Nanobody variants against the plasmid maintenance system killer protein

The target was the bacterial plasmid maintenance system killer protein: MIINFADKVTEDIFNGLDSKAARSVPQTIWRTAVRKLDMINAAAEIRDLRVPPANRLEKLKGNLSDFYSIRINDQYRIIFRWNNHNAEDVLITDYH

The starting nanobody, numbered sequentially along its chain like the target, was: QVQLQESGGGLVQPGGSLRLSCAASGFIFDFTSMSWVRQAPEKGLEWVSTIRKIDDATYYKDSVKGRFTVSRDNAKNTLYLQMNSLKPEDAAQYYCARPPSNDINPFSLDIDLRGQGTQVTVSS

Here is the predicted structure of the unmutated complex.
Amino acid sequence: MIINFADKVTEDIFNGLDSKAARSVPQTIWRTAVRKLDMINAAAEIRDLRVPPANRLEKLKGNLSDFYSIRINDQYRIIFRWNNHNAEDVLITDYH
Amino acid sequence: QVQLQESGGGLVQPGGSLRLSCAASGFIFDFTSMSWVRQAPEKGLEWVSTIRKIDDATYYKDSVKGRFTVSRDNAKNTLYLQMNSLKPEDAAQYYCARPPSNDINPFSLDIDLRGQGTQVTVSS
Repeated sequence: MIINFADKVTEDIFNGLDSKAARSVPQTIWRTAVRKLDMINAAAEIRDLRVPPANRLEKLKGNLSDFYSIRINDQYRIIFRWNNHNAEDVLITDYH
Repeated sequence: QVQLQESGGGLVQPGGSLRLSCAASGFIFDFTSMSWVRQAPEKGLEWVSTIRKIDDATYYKDSVKGRFTVSRDNAKNTLYLQMNSLKPEDAAQYYCARPPSNDINPFSLDIDLRGQGTQVTVSS
């Protein structure tokens, strides 16, 4: 389950709120972002997120070594901590 | 402001039909799962049906399967419940409800938001 978010932008998109914060992320990706966030929320184990392969699940390195990543598209991804069965500090981010 | 408003209730004979509507505002409707719940006098809330966000998968309480159909029109921000072959047991105050965004149980009675309801009465 998702238990918290790292910013208001990600939280508002997940909750279906069309806020000024949410609009800092292009609306064209919102439906895909919600679908990917739903996958994170429903996952029982981190390996469940290997499907579909387009998620490109990876564990990040360096200063983000506690985080996993799944892709939204070529520009955006969702990063999150995984602890037991829960996702924490969930964030939509531009990987550029 | 976030609101849900039910309509379409009324008095119907056993075997009759009603179509309930629920107008939603203040949130992105197709990004939310929506449920119908009901409450008869001296009873607790009872889950009836859910339509899931994004893919519109539908779920029904066993006693209403085949008689009730949940649907929605995202362009009109409106949830529907088509109720056919109504029985006296179906008489209740009907509410549309929005579960918390992280609730994955389609049968859940966890409710983030609900309206004031619409009365369905089934009598001869």

All structures and outcomes described here were computed from predicted models of the interface, and none was measured.

The first step made S101A and N102L in the binder's CDR3. S101 had rested against target F14 and N15, hydrogen bonding to the latter, while N102 had touched target F14 and made a backbone hydrogen bond to target N41. With both mutations, predicted binding went up. A101 kept its two neighbours but lost the hydrogen bond, and L102 kept the earlier contacts and added target I2. Nonpolar side chains probably suited the surface around target I2 and F14, though neither mutation was tried alone. This variant became the working design.

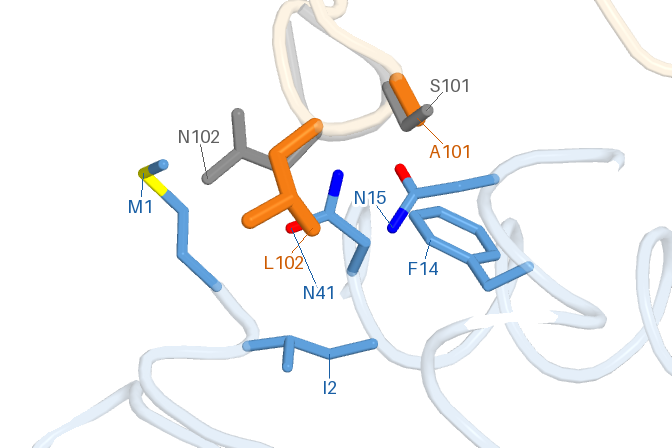
S101A and N102L beside target M1, I2, F14, N15 and N41, with old side chains in gray, new ones in orange and target residues in blue. Only one of the repeated predictions is pictured each time, with dashes for its possible hydrogen bonds; only those that persist from model to model count as bonds in the text.

The next step introduced I54Y in CDR2, where the isoleucine had packed against R31 and V34 on a target helix and made a backbone hydrogen bond to R31. The computed verdict for binding was impairment. Y54 lay against target R35 and lost the earlier contacts, perhaps because accommodating its hydroxyl drew the ring away from them. I54 was kept.

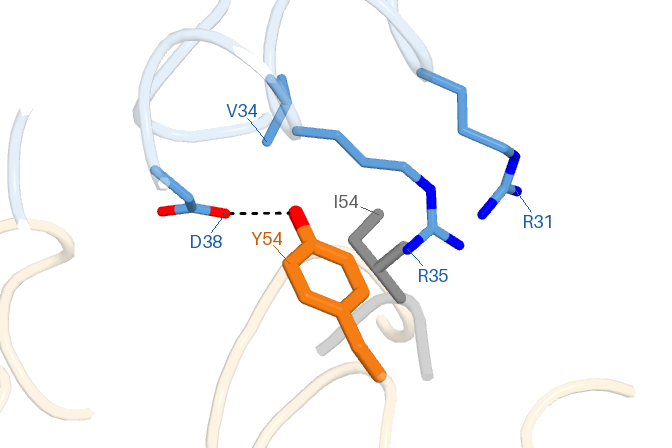
I54Y with target R31, V34, R35 and D38.

I54T put a smaller, polar side chain in place of the same isoleucine on target R31 and V34. With it, the binder was expected to bind far less tightly. No reliable placement on the target emerged, so new contacts could not be read. Threonine may have offered too little nonpolar surface to cover target V34, and it was dropped.

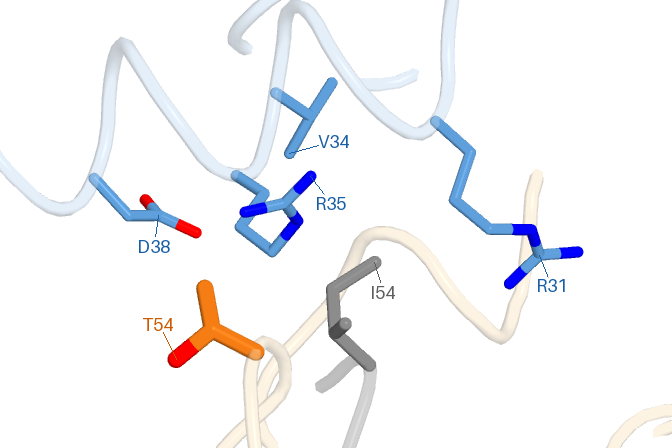
I54T with target R31, V34, R35 and D38.

I54D brought a negative charge to where the isoleucine had met target R31 and V34. Predicted affinity relative to the working design fell sharply, and the binding geometry was uncertain. An acid might seem a natural partner for the target's nearby arginines, but the cost of burying it beside a valine probably outweighed any attraction. The working design was unchanged.

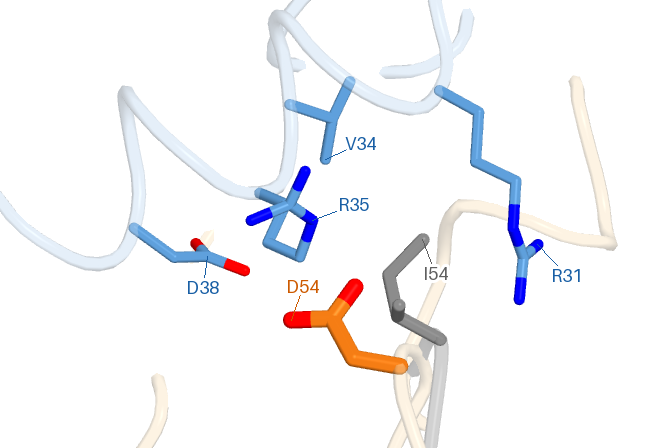
I54D laid onto the earlier design's pose, with target R31, V34, R35 and D38.

A101Y enlarged the CDR3 alanine that sat against target F14 and N15. With tyrosine installed, the nanobody was modelled as a far inferior binder. It had no dependable docking position, possibly because there was no room for a ring at this spot. A101 stayed.

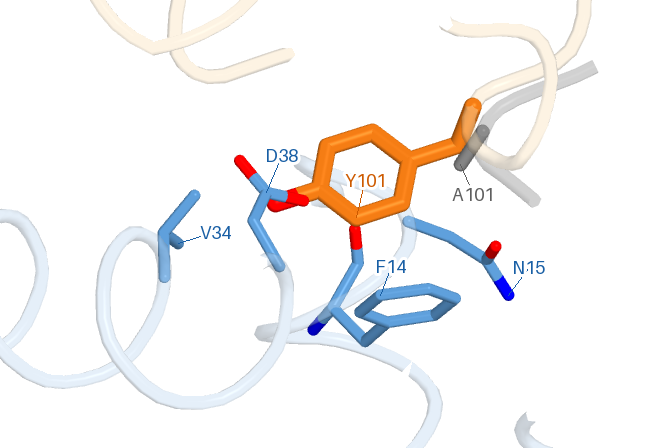
A101Y with target F14, N15, V34 and D38.

I28S and I54Q came together. In CDR1, I28 had shared a backbone-to-backbone hydrogen bond with target G16 and packed against G16, D18 and W30, while I54 had covered target R31 and V34. The predicted interface was plausibly much less stable, and the model was too uncertain to assign contacts. Both mutations traded a hydrophobic side chain for a polar one, so either could have been responsible. Neither was kept.

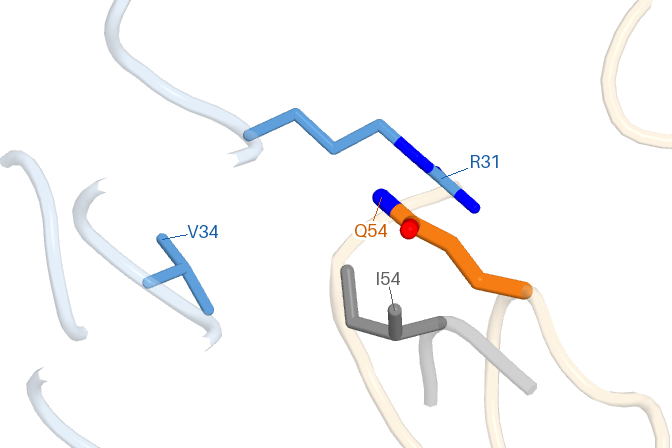
I54Q laid onto the earlier design's pose, with target R31 and V34.

The following step paired F31L with K53F. Binder F31 had nestled among target G16, W30, R31 and V34, and binder K53 had leaned on target D38 and formed a salt bridge with it. Predicted binding went down steeply, leaving no trustworthy arrangement of the complex. Leucine may have underfilled the ring's space, and phenylalanine could not replace a charge pair, but the two effects were not separated. The pair was set aside.

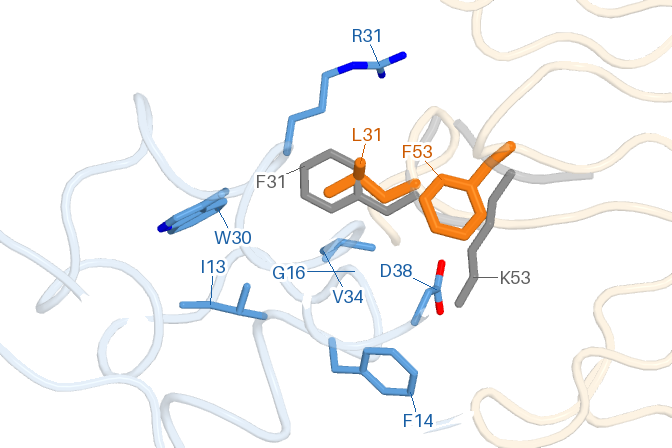
F31L and K53F laid onto the earlier design's pose, with target I13, F14, G16, W30, R31, V34 and D38.

F31Y and L102M added a hydroxyl to the ring facing target G16, W30, R31 and V34, and replaced the leucine on target I2 and F14. The computed verdict was severe impairment, with the binder's position unresolved. A buried hydroxyl, a more flexible methionine or both might have disturbed the packing. F31 and L102 remained.

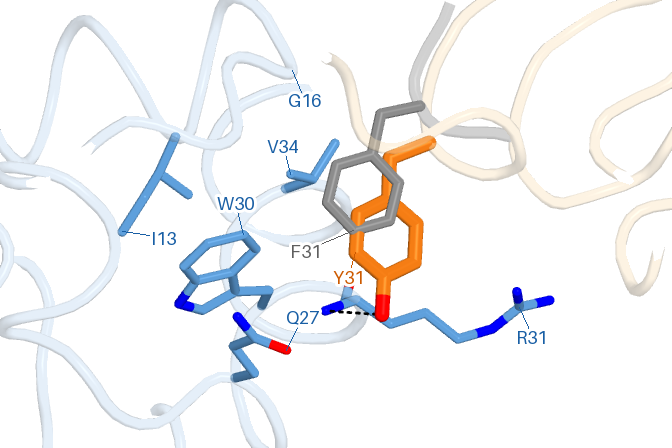
F31Y with target I13, G16, Q27, W30, R31 and V34.

I28V and A101S shortened the side chain lying on target G16, D18 and W30 and restored the starting serine beside target F14 and N15. The binder was expected to bind much less tightly, and it could not be placed with confidence. Valine may have fallen short of target W30, or serine may have undone part of the earlier gain, but there were no contacts to explain so large an effect. Both were discarded.

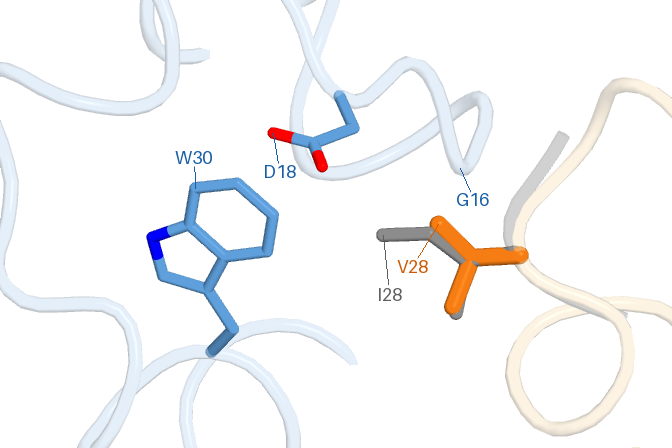
I28V with target G16, D18 and W30.

I54K exchanged the isoleucine on target R31 and V34 for a long, positively charged residue. Predicted affinity fell far below that of the working design, and no well-defined complex resulted. Lysine would probably have been repelled by target R31 and R35, besides being a poor cover for V34. It was not carried forward.

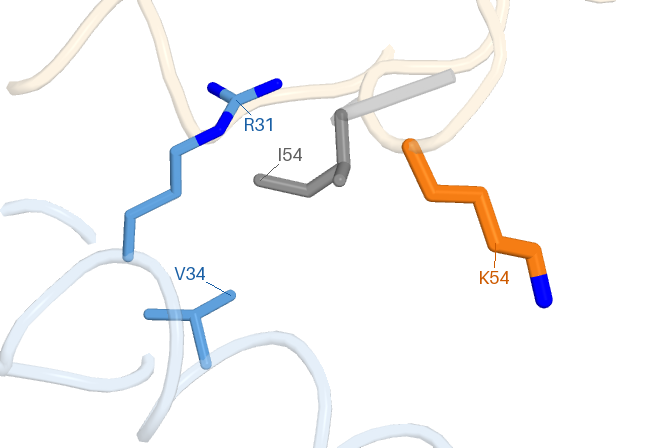
I54K laid onto the earlier design's pose, with target R31 and V34.

I54F replaced that isoleucine, still on target R31 and V34, with an aromatic ring. With it installed, the nanobody was predicted to be a far superior binder. F54 packed against target R31, V34 and R35 together, although the backbone hydrogen bond to R31 was gone. A broad nonpolar ring could plausibly cover the valine and the hydrocarbon stems of both arginines, and the contrast with tyrosine suggested that the hydroxyl had been the obstacle there. I54F joined the working design.

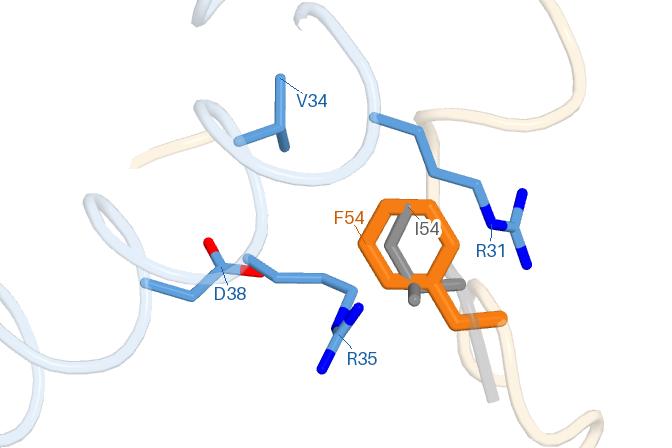
I54F with target R31, V34, R35 and D38.

F31Y was then combined with the reversion F54I. Binder F31 had contacted target G16, W30, R31 and V34, and F54 had spanned target R31, V34 and R35. The modelled interface was plausibly far less stable, with no credible binding geometry. Giving up F54 presumably contributed. However, this variant differed only by F31Y from the previous working design, which had docked in a defined way, so a hydroxyl at binder position 31 appeared harmful in itself. Both phenylalanines stayed.

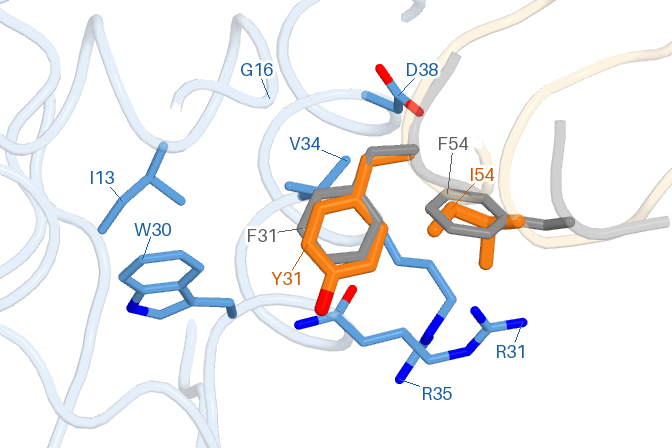
F31Y and F54I with target I13, G16, W30, R31, V34, R35 and D38.

T32A trimmed a CDR1 residue that had made no consistent contact with the target. Predicted binding went up. A32 made no consistent contact either, so the contacts did not explain the gain. One possibility was that alanine helped the loop position the neighbouring binder residue F31. The mutation was added to the working design.

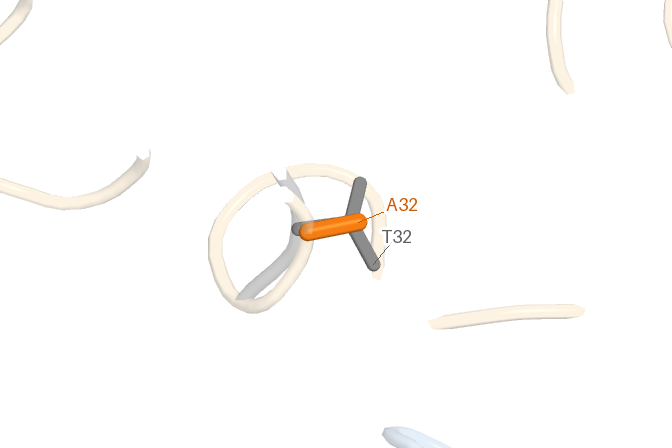
T32A, with no target residue close enough to be drawn.

L102S changed the leucine that by now packed against target I2, F14 and N41 and made a backbone hydrogen bond to N41. The computed verdict was impairment. S102 held on to target F14 and the hydrogen bond but lost the packing against I2 and N41, while binder I28 regained contact with target D18. Serine was probably too short and polar to cover this patch, and L102 was retained.

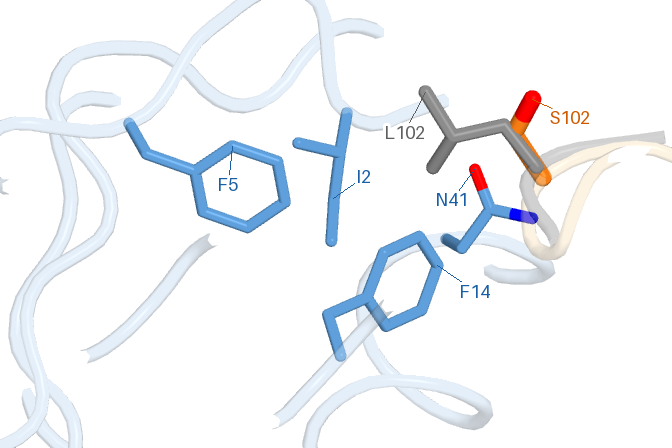
L102S with target I2, F5, F14 and N41.

R98K and L102Y were made together in CDR3. R98 had only grazed target N15, whereas L102 had sat against target I2, F14 and N41. The binder was expected to bind far less tightly. K98 still just brushed target N15. Y102 kept target F14 and the backbone hydrogen bond but no longer packed against I2 or N41, and binder I28 again picked up target D18. Tyrosine may have been a poor match for the shape of the patch, though a cost from R98K could not be excluded. Neither was adopted.

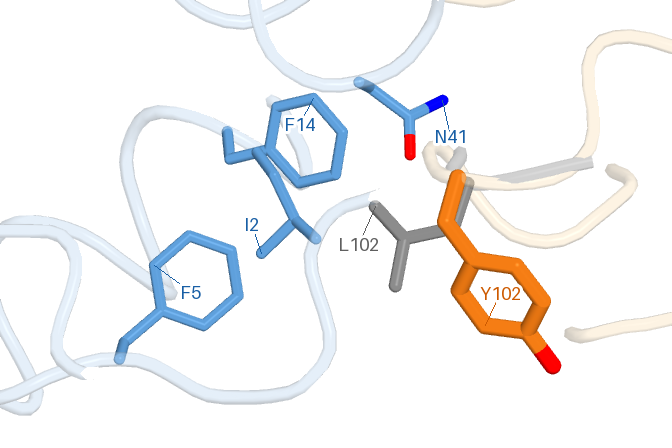
L102Y with target I2, F5, F14 and N41.

D30L replaced a CDR1 aspartate that had formed a salt bridge with target R31 in the starting design but only skimmed it in the working design. Predicted affinity fell a long way. L30 was just as marginally in contact with target R31, so direct contacts did not account for the loss. The aspartate may have supplied longer-range attraction to the arginine or supported the loop's shape. D30 was kept.

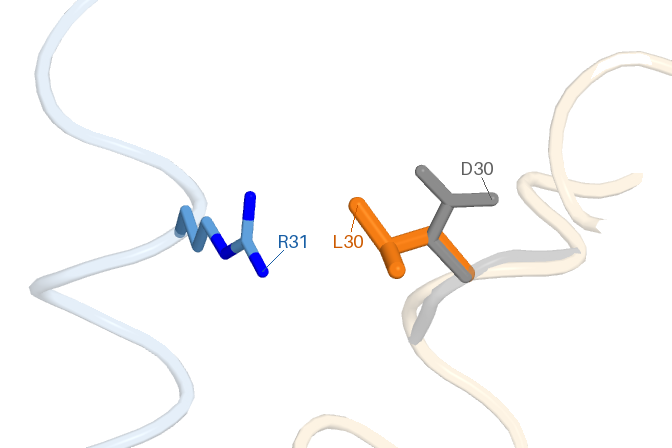
D30L with target R31.

The best design overall carried T32A, I54F, S101A and N102L. Its interface was modelled with confidence, and it was predicted to bind far better than the start. Its sequence was: QVQLQESGGGLVQPGGSLRLSCAASGFIFDFASMSWVRQAPEKGLEWVSTIRKFDDATYYKDSVKGRFTVSRDNAKNTLYLQMNSLKPEDAAQYYCARPPALDINPFSLDIDLRGQGTQVTVSS

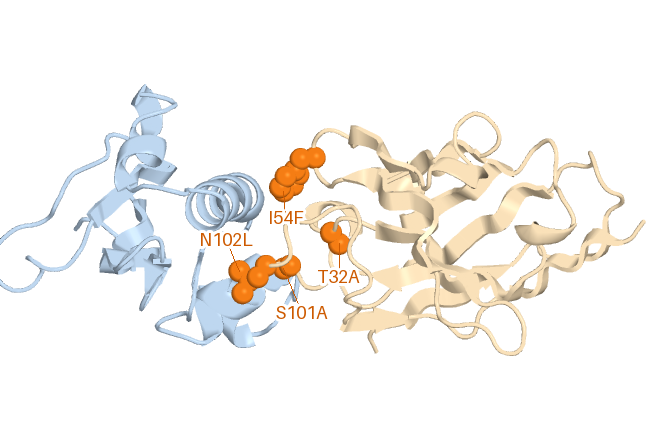
The whole final complex, with the target in pale blue, the binder in pale orange and the side chains that differ from the start as orange spheres.

Against this target, the predictions favored closely fitted hydrophobic side chains on all three binder loops. Phenylalanines at binder positions 31 and 54 together covered the helical face formed by target W30, R31, V34 and R35, and binder I28 lay against target G16 and W30 while bonding to the G16 backbone. In CDR3, the preference was for a small residue at 101, alanine against target F14, and for leucine at 102 across target I2, F14 and N41. The predictions also favored alanine at binder position 32 and aspartate at 30, for reasons the contacts left open. The best design retained the salt bridge from binder K53 to target D38, whose contribution was never tested alone. The changes to avoid were polar or charged residues at binder position 54, a hydroxyl on either phenylalanine, a bulky ring at 101, loss of the acid at 30, and replacements at 102 that gave up contact with target I2.